Biochemist: The target is bacteriophage antitermination protein Q, from Salmonella enterica.

Target sequence: HTYMNHMLICEYLWLQMHDRLRASRKRITDDMTGNLIALAGIMTWNAGQLMSGKENAEIFAPSYAAQEIGVSDKAWWKSYKKHWKFMYDKCAELDLNALEKLMKKI

Starting minibinder: SPTYEELQEELRELMYVLFLVIMLIFEAIIAIKNSDDDDDKDKLKKELKKYRKQLKALKKDIKKVFKQIRKIEKQ

The predicted pose of the binder on its target:
Amino acid sequence: HTYMNHMLICEYLWLQMHDRLRASRKRITDDMTGNLIALAGIMTWNAGQLMSGKENAEIFAPSYAAQEIGVSDKAWWKSYKKHWKFMYDKCAELDLNALEKLMKKI
Amino acid sequence: SPTYEELQEELRELMYVLFLVIMLIFEAIIAIKNSDDDDDKDKLKKELKKYRKQLKALKKDIKKVFKQIRKIEKQ
């Protein structure tokens, strides 16, 4: 079962996001914490689908992610879009590292 | 009053449950999209509504735990 790996990825994304926010010295609002952790969960789902190698893997677009976590369109464009991109880039980094390890074993 | 370590573990557990609820939401959305049976779609839509309520509740719980963690970190 892959749920443990997804939990580790989701925790990793949250920790990376939390460190990024601390480095920016911007105050994290209470509502942002829940929303960002939920966003990390959605990104983890997308990463799992993309790593599956399925031709018809279903992923969720950024606009749907915004709707699902319940932030306004304005908040999405001003703030959460940047956080989504940061998490996407972190998943791409993980995927490249995993592919590199697989190629060494082959 | 919970310790810092206990709060960190509770946050991790809430994150795990939140991810499972997100998986259930997306699996339900995909199943609704692929269903040809209106009765099946109605059942799935009721489940989806339940999972979305659970997501909202989890976000509130995560907010509360994180507030307690930040309070300890500021001391």

Structural biologist: Every structure and effect on binding discussed here is computed rather than measured.

Biochemist: How do you rate L18->I, in the binder's first helix?

Structural biologist: Most likely beneficial, by the prediction, so it is carried forward. Leucine touches the target's I37 and A38, while isoleucine keeps only A38. However, binder F19 now reaches target W45, and binder I62 reaches target G34. Branching nearer the backbone may help the surrounding side chains settle against the target.

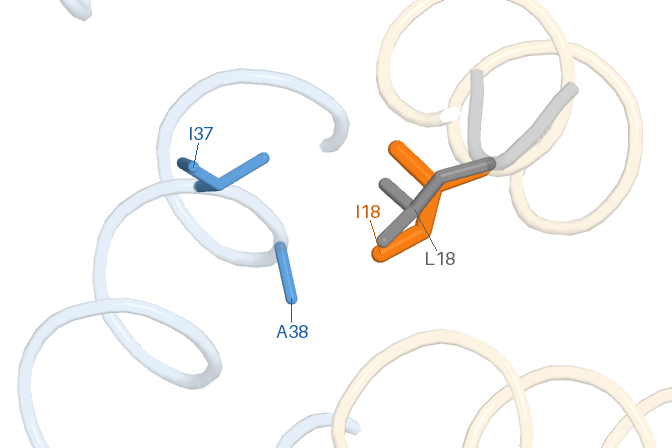
Binder edit L18->I, with the old side chain gray, the new one orange, and target I37 and A38 blue. In every panel, a dashed line is a polar contact in that particular model; the text follows the consensus of the predictions, so the two can differ.

Biochemist: Does I22->V, a turn further along, outperform the best design so far?

Structural biologist: No, it is predicted to underperform. Isoleucine spans the target's A38, G41, I42 and F60, while valine, a carbon shorter, reaches only I42 and F60. Binder I18 also loses target A38. Small target residues like alanine and glycine probably leave room that the binder needs to fill, so I22 stays.

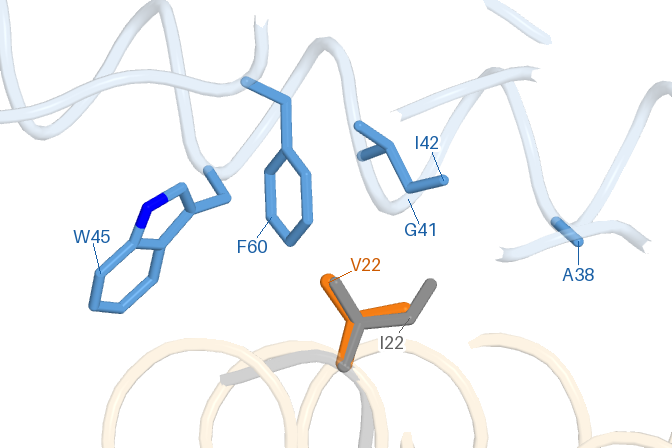
Binder edit I22->V with target A38, G41, I42, W45 and F60.

Biochemist: With F26->R in the first helix, is binding tightened or loosened?

Structural biologist: Seemingly neither, in the model. Phenylalanine lies against the target's W45, E58, I59 and F60. Arginine still touches W45 and F60, and adds a salt bridge to E58 and hydrogen bonds to the backbone of E58 and I59. These may only repay the cost of taking a charge out of water. F26 is retained.

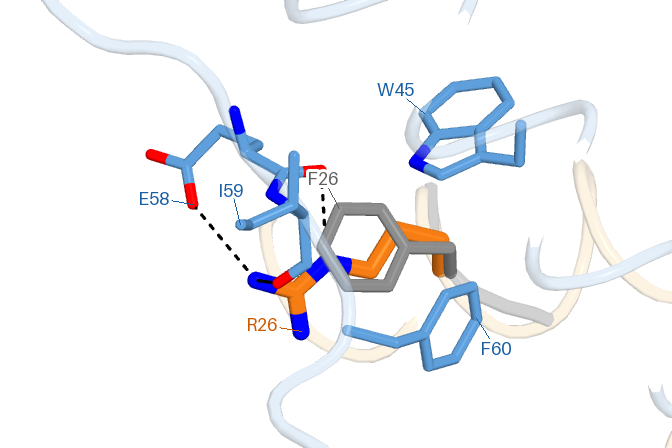
Binder edit F26->R with target W45, E58, I59 and F60.

Biochemist: How would you rate R52->G with K63->Q, both in the second helix?

Structural biologist: Most likely harmful to predicted binding, and neither is kept. Glycine removes the salt bridge to target E68, and glutamine replaces the one to target D31 with a hydrogen bond. Lost charge pairing could explain it, as could glycine's tendency to destabilize helices, but the edits' effects can't be separated.

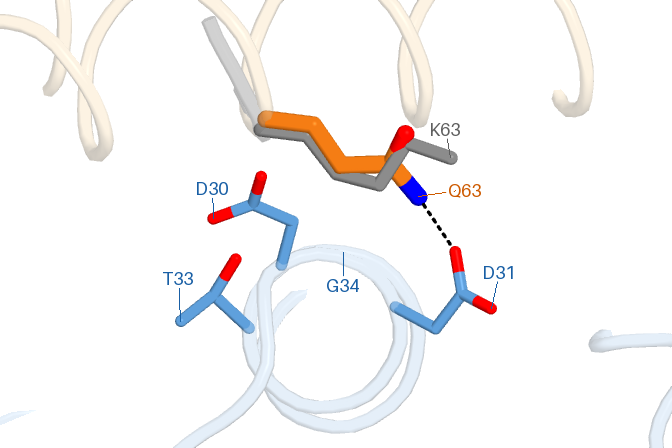
Binder edit K63->Q with target D30, D31, T33 and G34.

Biochemist: Is it fair to say that I62->M, in the same helix, beats the best design so far?

Structural biologist: No, its computed binding is weaker. Isoleucine covers the target's T33, G34 and I37, whereas methionine meets only I37, and other contacts shift in both directions. A compact, branched side chain seems to fit here better than a long, flexible one. I62 stays.

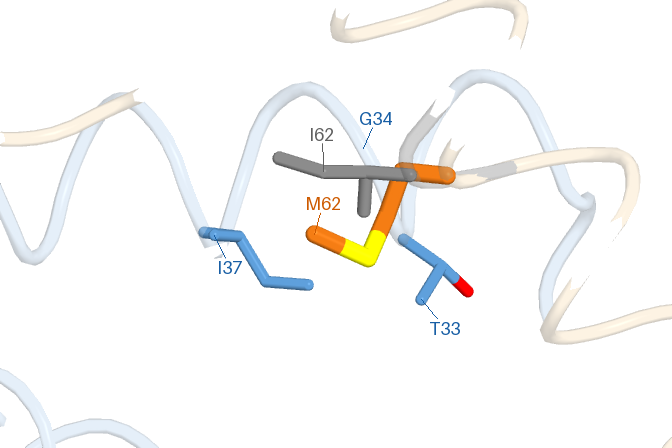
Binder edit I62->M with target T33, G34 and I37.

Biochemist: Do K59->Y and F66->N together, also in the second helix, tighten or loosen binding?

Structural biologist: They are predicted to loosen it greatly, and both are dropped. Binder K59 touches target A38 and hydrogen-bonds to the target's N35 and I69 backbone, while binder F66 rests against target W14, H18 and T33. The variant can't be placed reliably on the target, so its contacts are unknown. Losing either set of interactions could be responsible.

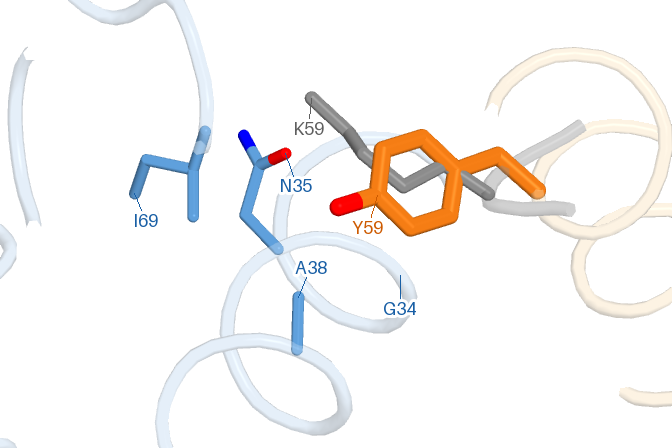
Binder edit K59->Y with target G34, N35, A38 and I69.

Biochemist: What is your rating of R12->Y, early in the first helix?

Structural biologist: Probably harmful, according to the model, so R12 stays. Arginine touches target E11, and tyrosine touches both that residue and target M7, so the contacts alone don't explain the decline. A positive charge beside the glutamate may be worth more than the extra packing.

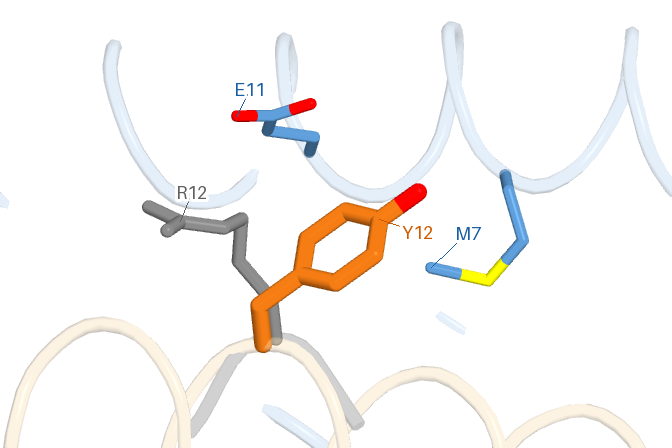
Binder edit R12->Y with target M7 and E11.

Biochemist: Does F66->Y with R70->K, late in the second helix, outperform the best design so far?

Structural biologist: Yes, it is predicted to, and both edits are carried forward. Tyrosine keeps the ring's contacts with the target's W14, H18 and T33, reaches I28, and hydrogen-bonds to H18. Lysine preserves the salt bridge to target D30, though here it lacks arginine's hydrogen bond to the target's I28 backbone. The new hydroxyl is a plausible source of the gain, but this variant doesn't isolate it.

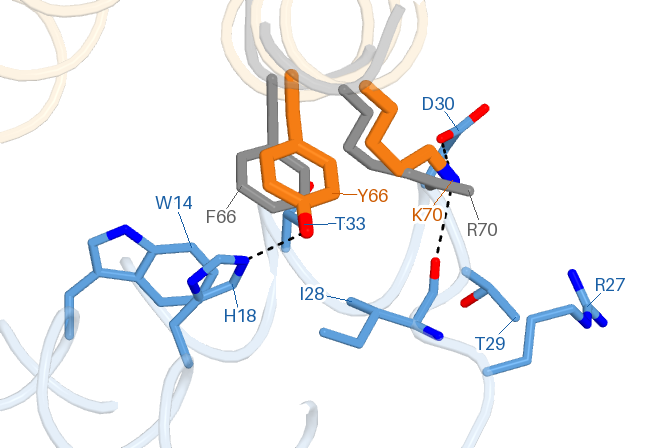
Binder edits F66->Y and R70->K with target W14, H18, I28, D30 and T33.

Biochemist: With K33->A, near the end of the first helix, is binding tighter or looser?

Structural biologist: Apparently neither, as modelled, and K33 is retained. Alanine gives up the salt bridge to target E58, and binder I29 and R52 lose touch with target Y64. That glutamate sits in a loop, where mobility and competing water may make a salt bridge worth little.

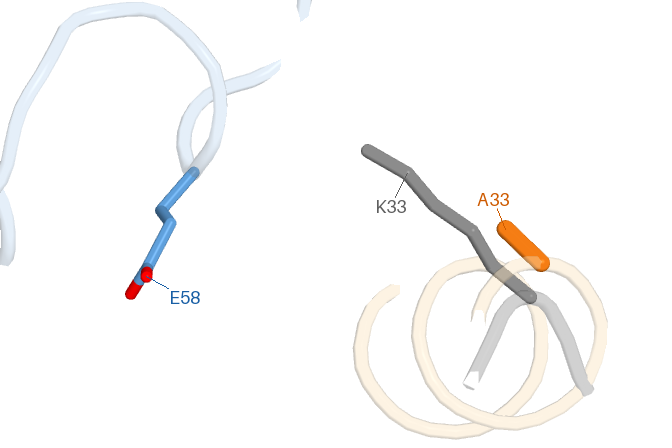
Binder edit K33->A with target E58.

Biochemist: How do you rate Y66->A?

Structural biologist: It is expected to harm binding, so Y66 stays. Tyrosine's contacts with the target's W14, H18 and I28 disappear, hydrogen bond included, and alanine only grazes T33. Binder I62 also loses target T33 and G34. The ring seems both to cover this patch and to support its neighbor's fit.

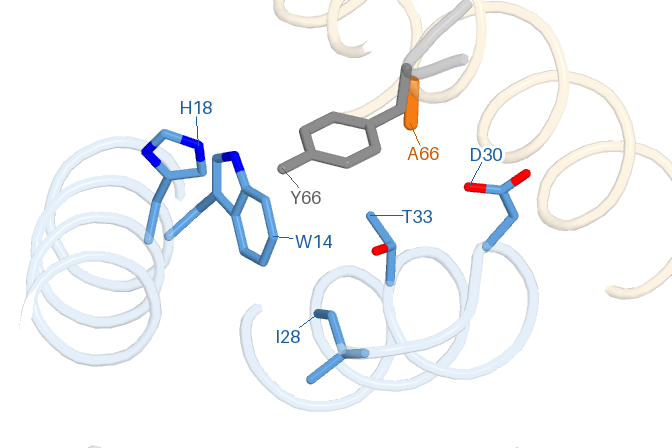
Binder edit Y66->A with target W14, H18, I28, D30 and T33.

Biochemist: Does L55->D, in the second helix, do better than the best design so far?

Structural biologist: No, its predicted binding is far worse, and L55 stays. Leucine only brushes the target's A38 and E68, and the variant has no dependable bound arrangement, so direct contacts explain little. Aspartate might repel target E68 or disrupt the packing between the binder's own helices.

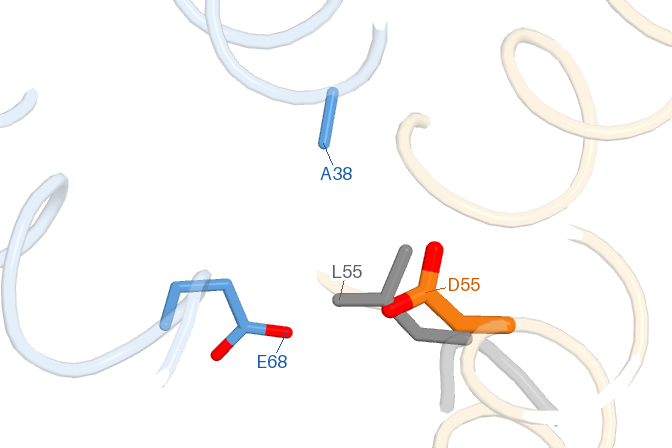
Binder edit L55->D with target A38 and E68.

Biochemist: Back in the first helix, does F26->L tighten or loosen binding?

Structural biologist: It tightens it, by the look of the prediction, and is carried forward. Leucine keeps the target's W45 and F60, leaves E58 and I59, and picks up Y64. Among other shifts, binder Y16 gains a hydrogen bond to target E11, binder I30 reaches target W45, and binder F19 trades target W45 for C10. A smaller hydrophobic side chain may let the whole helix sit better.

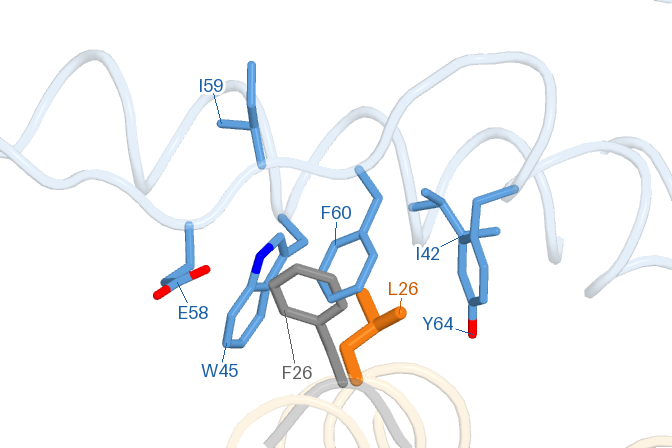
Binder edit F26->L with target W45, E58, I59, F60 and Y64.

Biochemist: How would you rate M15->F with L26->K, along that same helix?

Structural biologist: Very harmful, in the prediction, and neither is kept. Phenylalanine touches the target's E11, W14 and I37, just as methionine does. Lysine leaves target Y64 for E58 and I59, hydrogen-bonding to the latter's backbone, while binder Y16 loses its bond to target E11. Crowding by the ring or partial burial of the lysine could be costly. Since arginine is tolerated at binder position 26, I wouldn't blame charge alone.

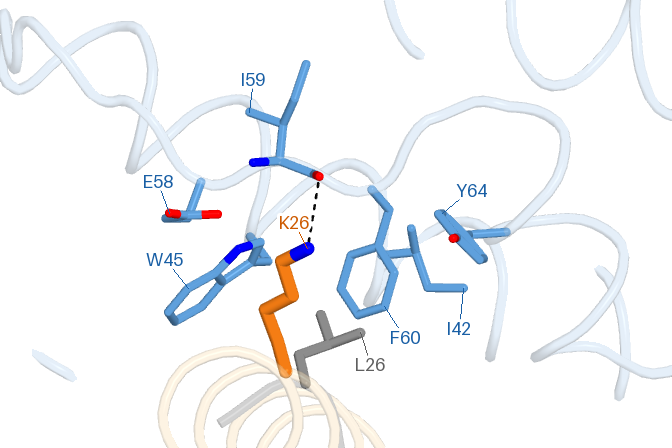
Binder edit L26->K with target W45, E58, I59, F60 and Y64.

Biochemist: Does I25->A with R52->Y, one edit in each helix, outperform the best design so far?

Structural biologist: No, it is predicted to fall far short, so both are dropped. Both positions face target E68. Alanine loses isoleucine's contact with it, and tyrosine offers packing and a hydrogen bond in place of arginine's salt bridge. Binder L26 also loses target Y64. The missing charge pair may matter, but so may the space left by alanine.

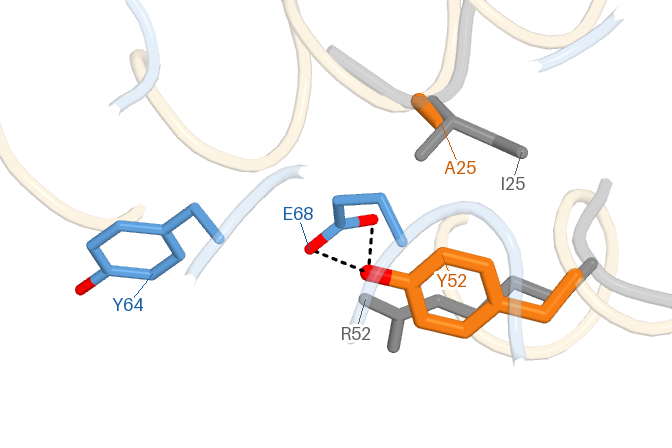
Binder edits I25->A and R52->Y with target Y64 and E68.

Biochemist: With Y16->F and M23->L in the first helix, is binding tightened or loosened?

Structural biologist: Tightened, the model suggests, and both are carried forward. Phenylalanine can't make tyrosine's hydrogen bond to target E11, but lies against that residue and target M7. Leucine keeps methionine's contacts with the target's Y3 and W45 and adds H6. Closer nonpolar packing may outweigh the lost bond, though neither edit can be credited alone.

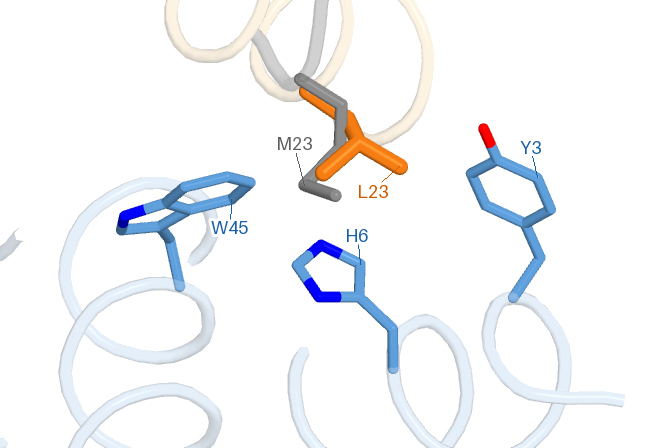
Binder edit M23->L with target Y3, H6 and W45.

Biochemist: How do you rate N34->A with E73->D, at the ends of the first and second helices?

Structural biologist: Most likely harmful, as computed, so neither is kept. Asparagine only skims target E58, and alanine makes no lasting contact. Glutamate forms a salt bridge with target R22, which aspartate loses despite having the same charge. Its shorter reach is a reasonable explanation, although the other edit may contribute.

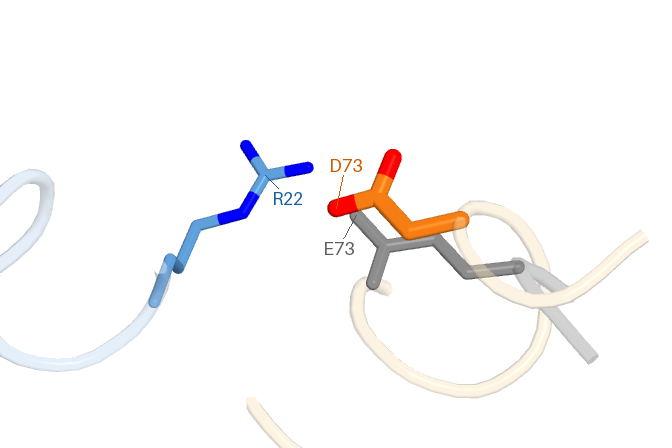
Binder edit E73->D with target R22.

Biochemist: Which design is best overall?

Structural biologist: The one carrying Y16->F, L18->I, M23->L, F26->L, F66->Y and R70->K. It is predicted to bind far better than the starting design, and its interface is modelled with confidence.

Final sequence: SPTYEELQEELRELMFVIFLVILLILEAIIAIKNSDDDDDKDKLKKELKKYRKQLKALKKDIKKVYKQIKKIEKQ

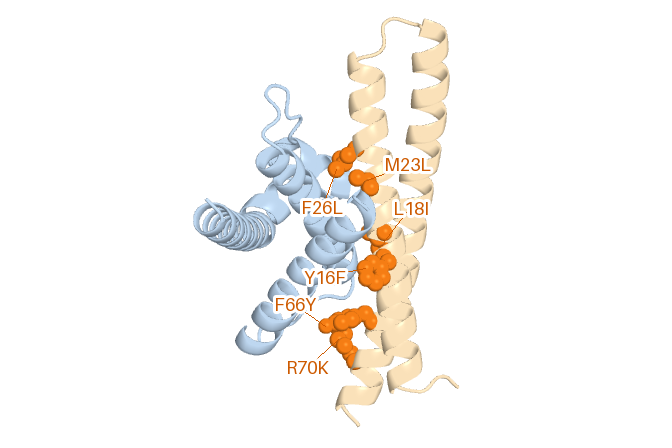
The final complex, with the target pale blue, the binder pale orange, and side chains that differ from the start as orange spheres.

Biochemist: So what does this target want from a binder?

Structural biologist: The predictions favor a hydrophobic face on the first helix, where the binder's M15, F16, I18, F19, I22, L23 and L26 cover the target from M7 and W14 across I37 and A38 to W45 and F60. Shape seems to count more than bulk, with isoleucine preferred at binder positions 18 and 22 and leucine at 26. On the second helix, they favor isoleucine at 62 and an aromatic ring at 66, beside target H18.

Around that core, they favor positive side chains at binder positions 12, 52, 63 and 70, facing the target's E11, E68, D31 and D30 respectively. Binder K59 supplies hydrogen bonds, and binder E73 is long enough to reach target R22. Apart from binder R12, the evidence for these charged positions comes from paired edits.

They argue against shrinking binder positions 22 or 66 and against aspartate at 55, even though leucine there hardly meets the target. Salt bridges to the target's loop residue E58 appear to offer little.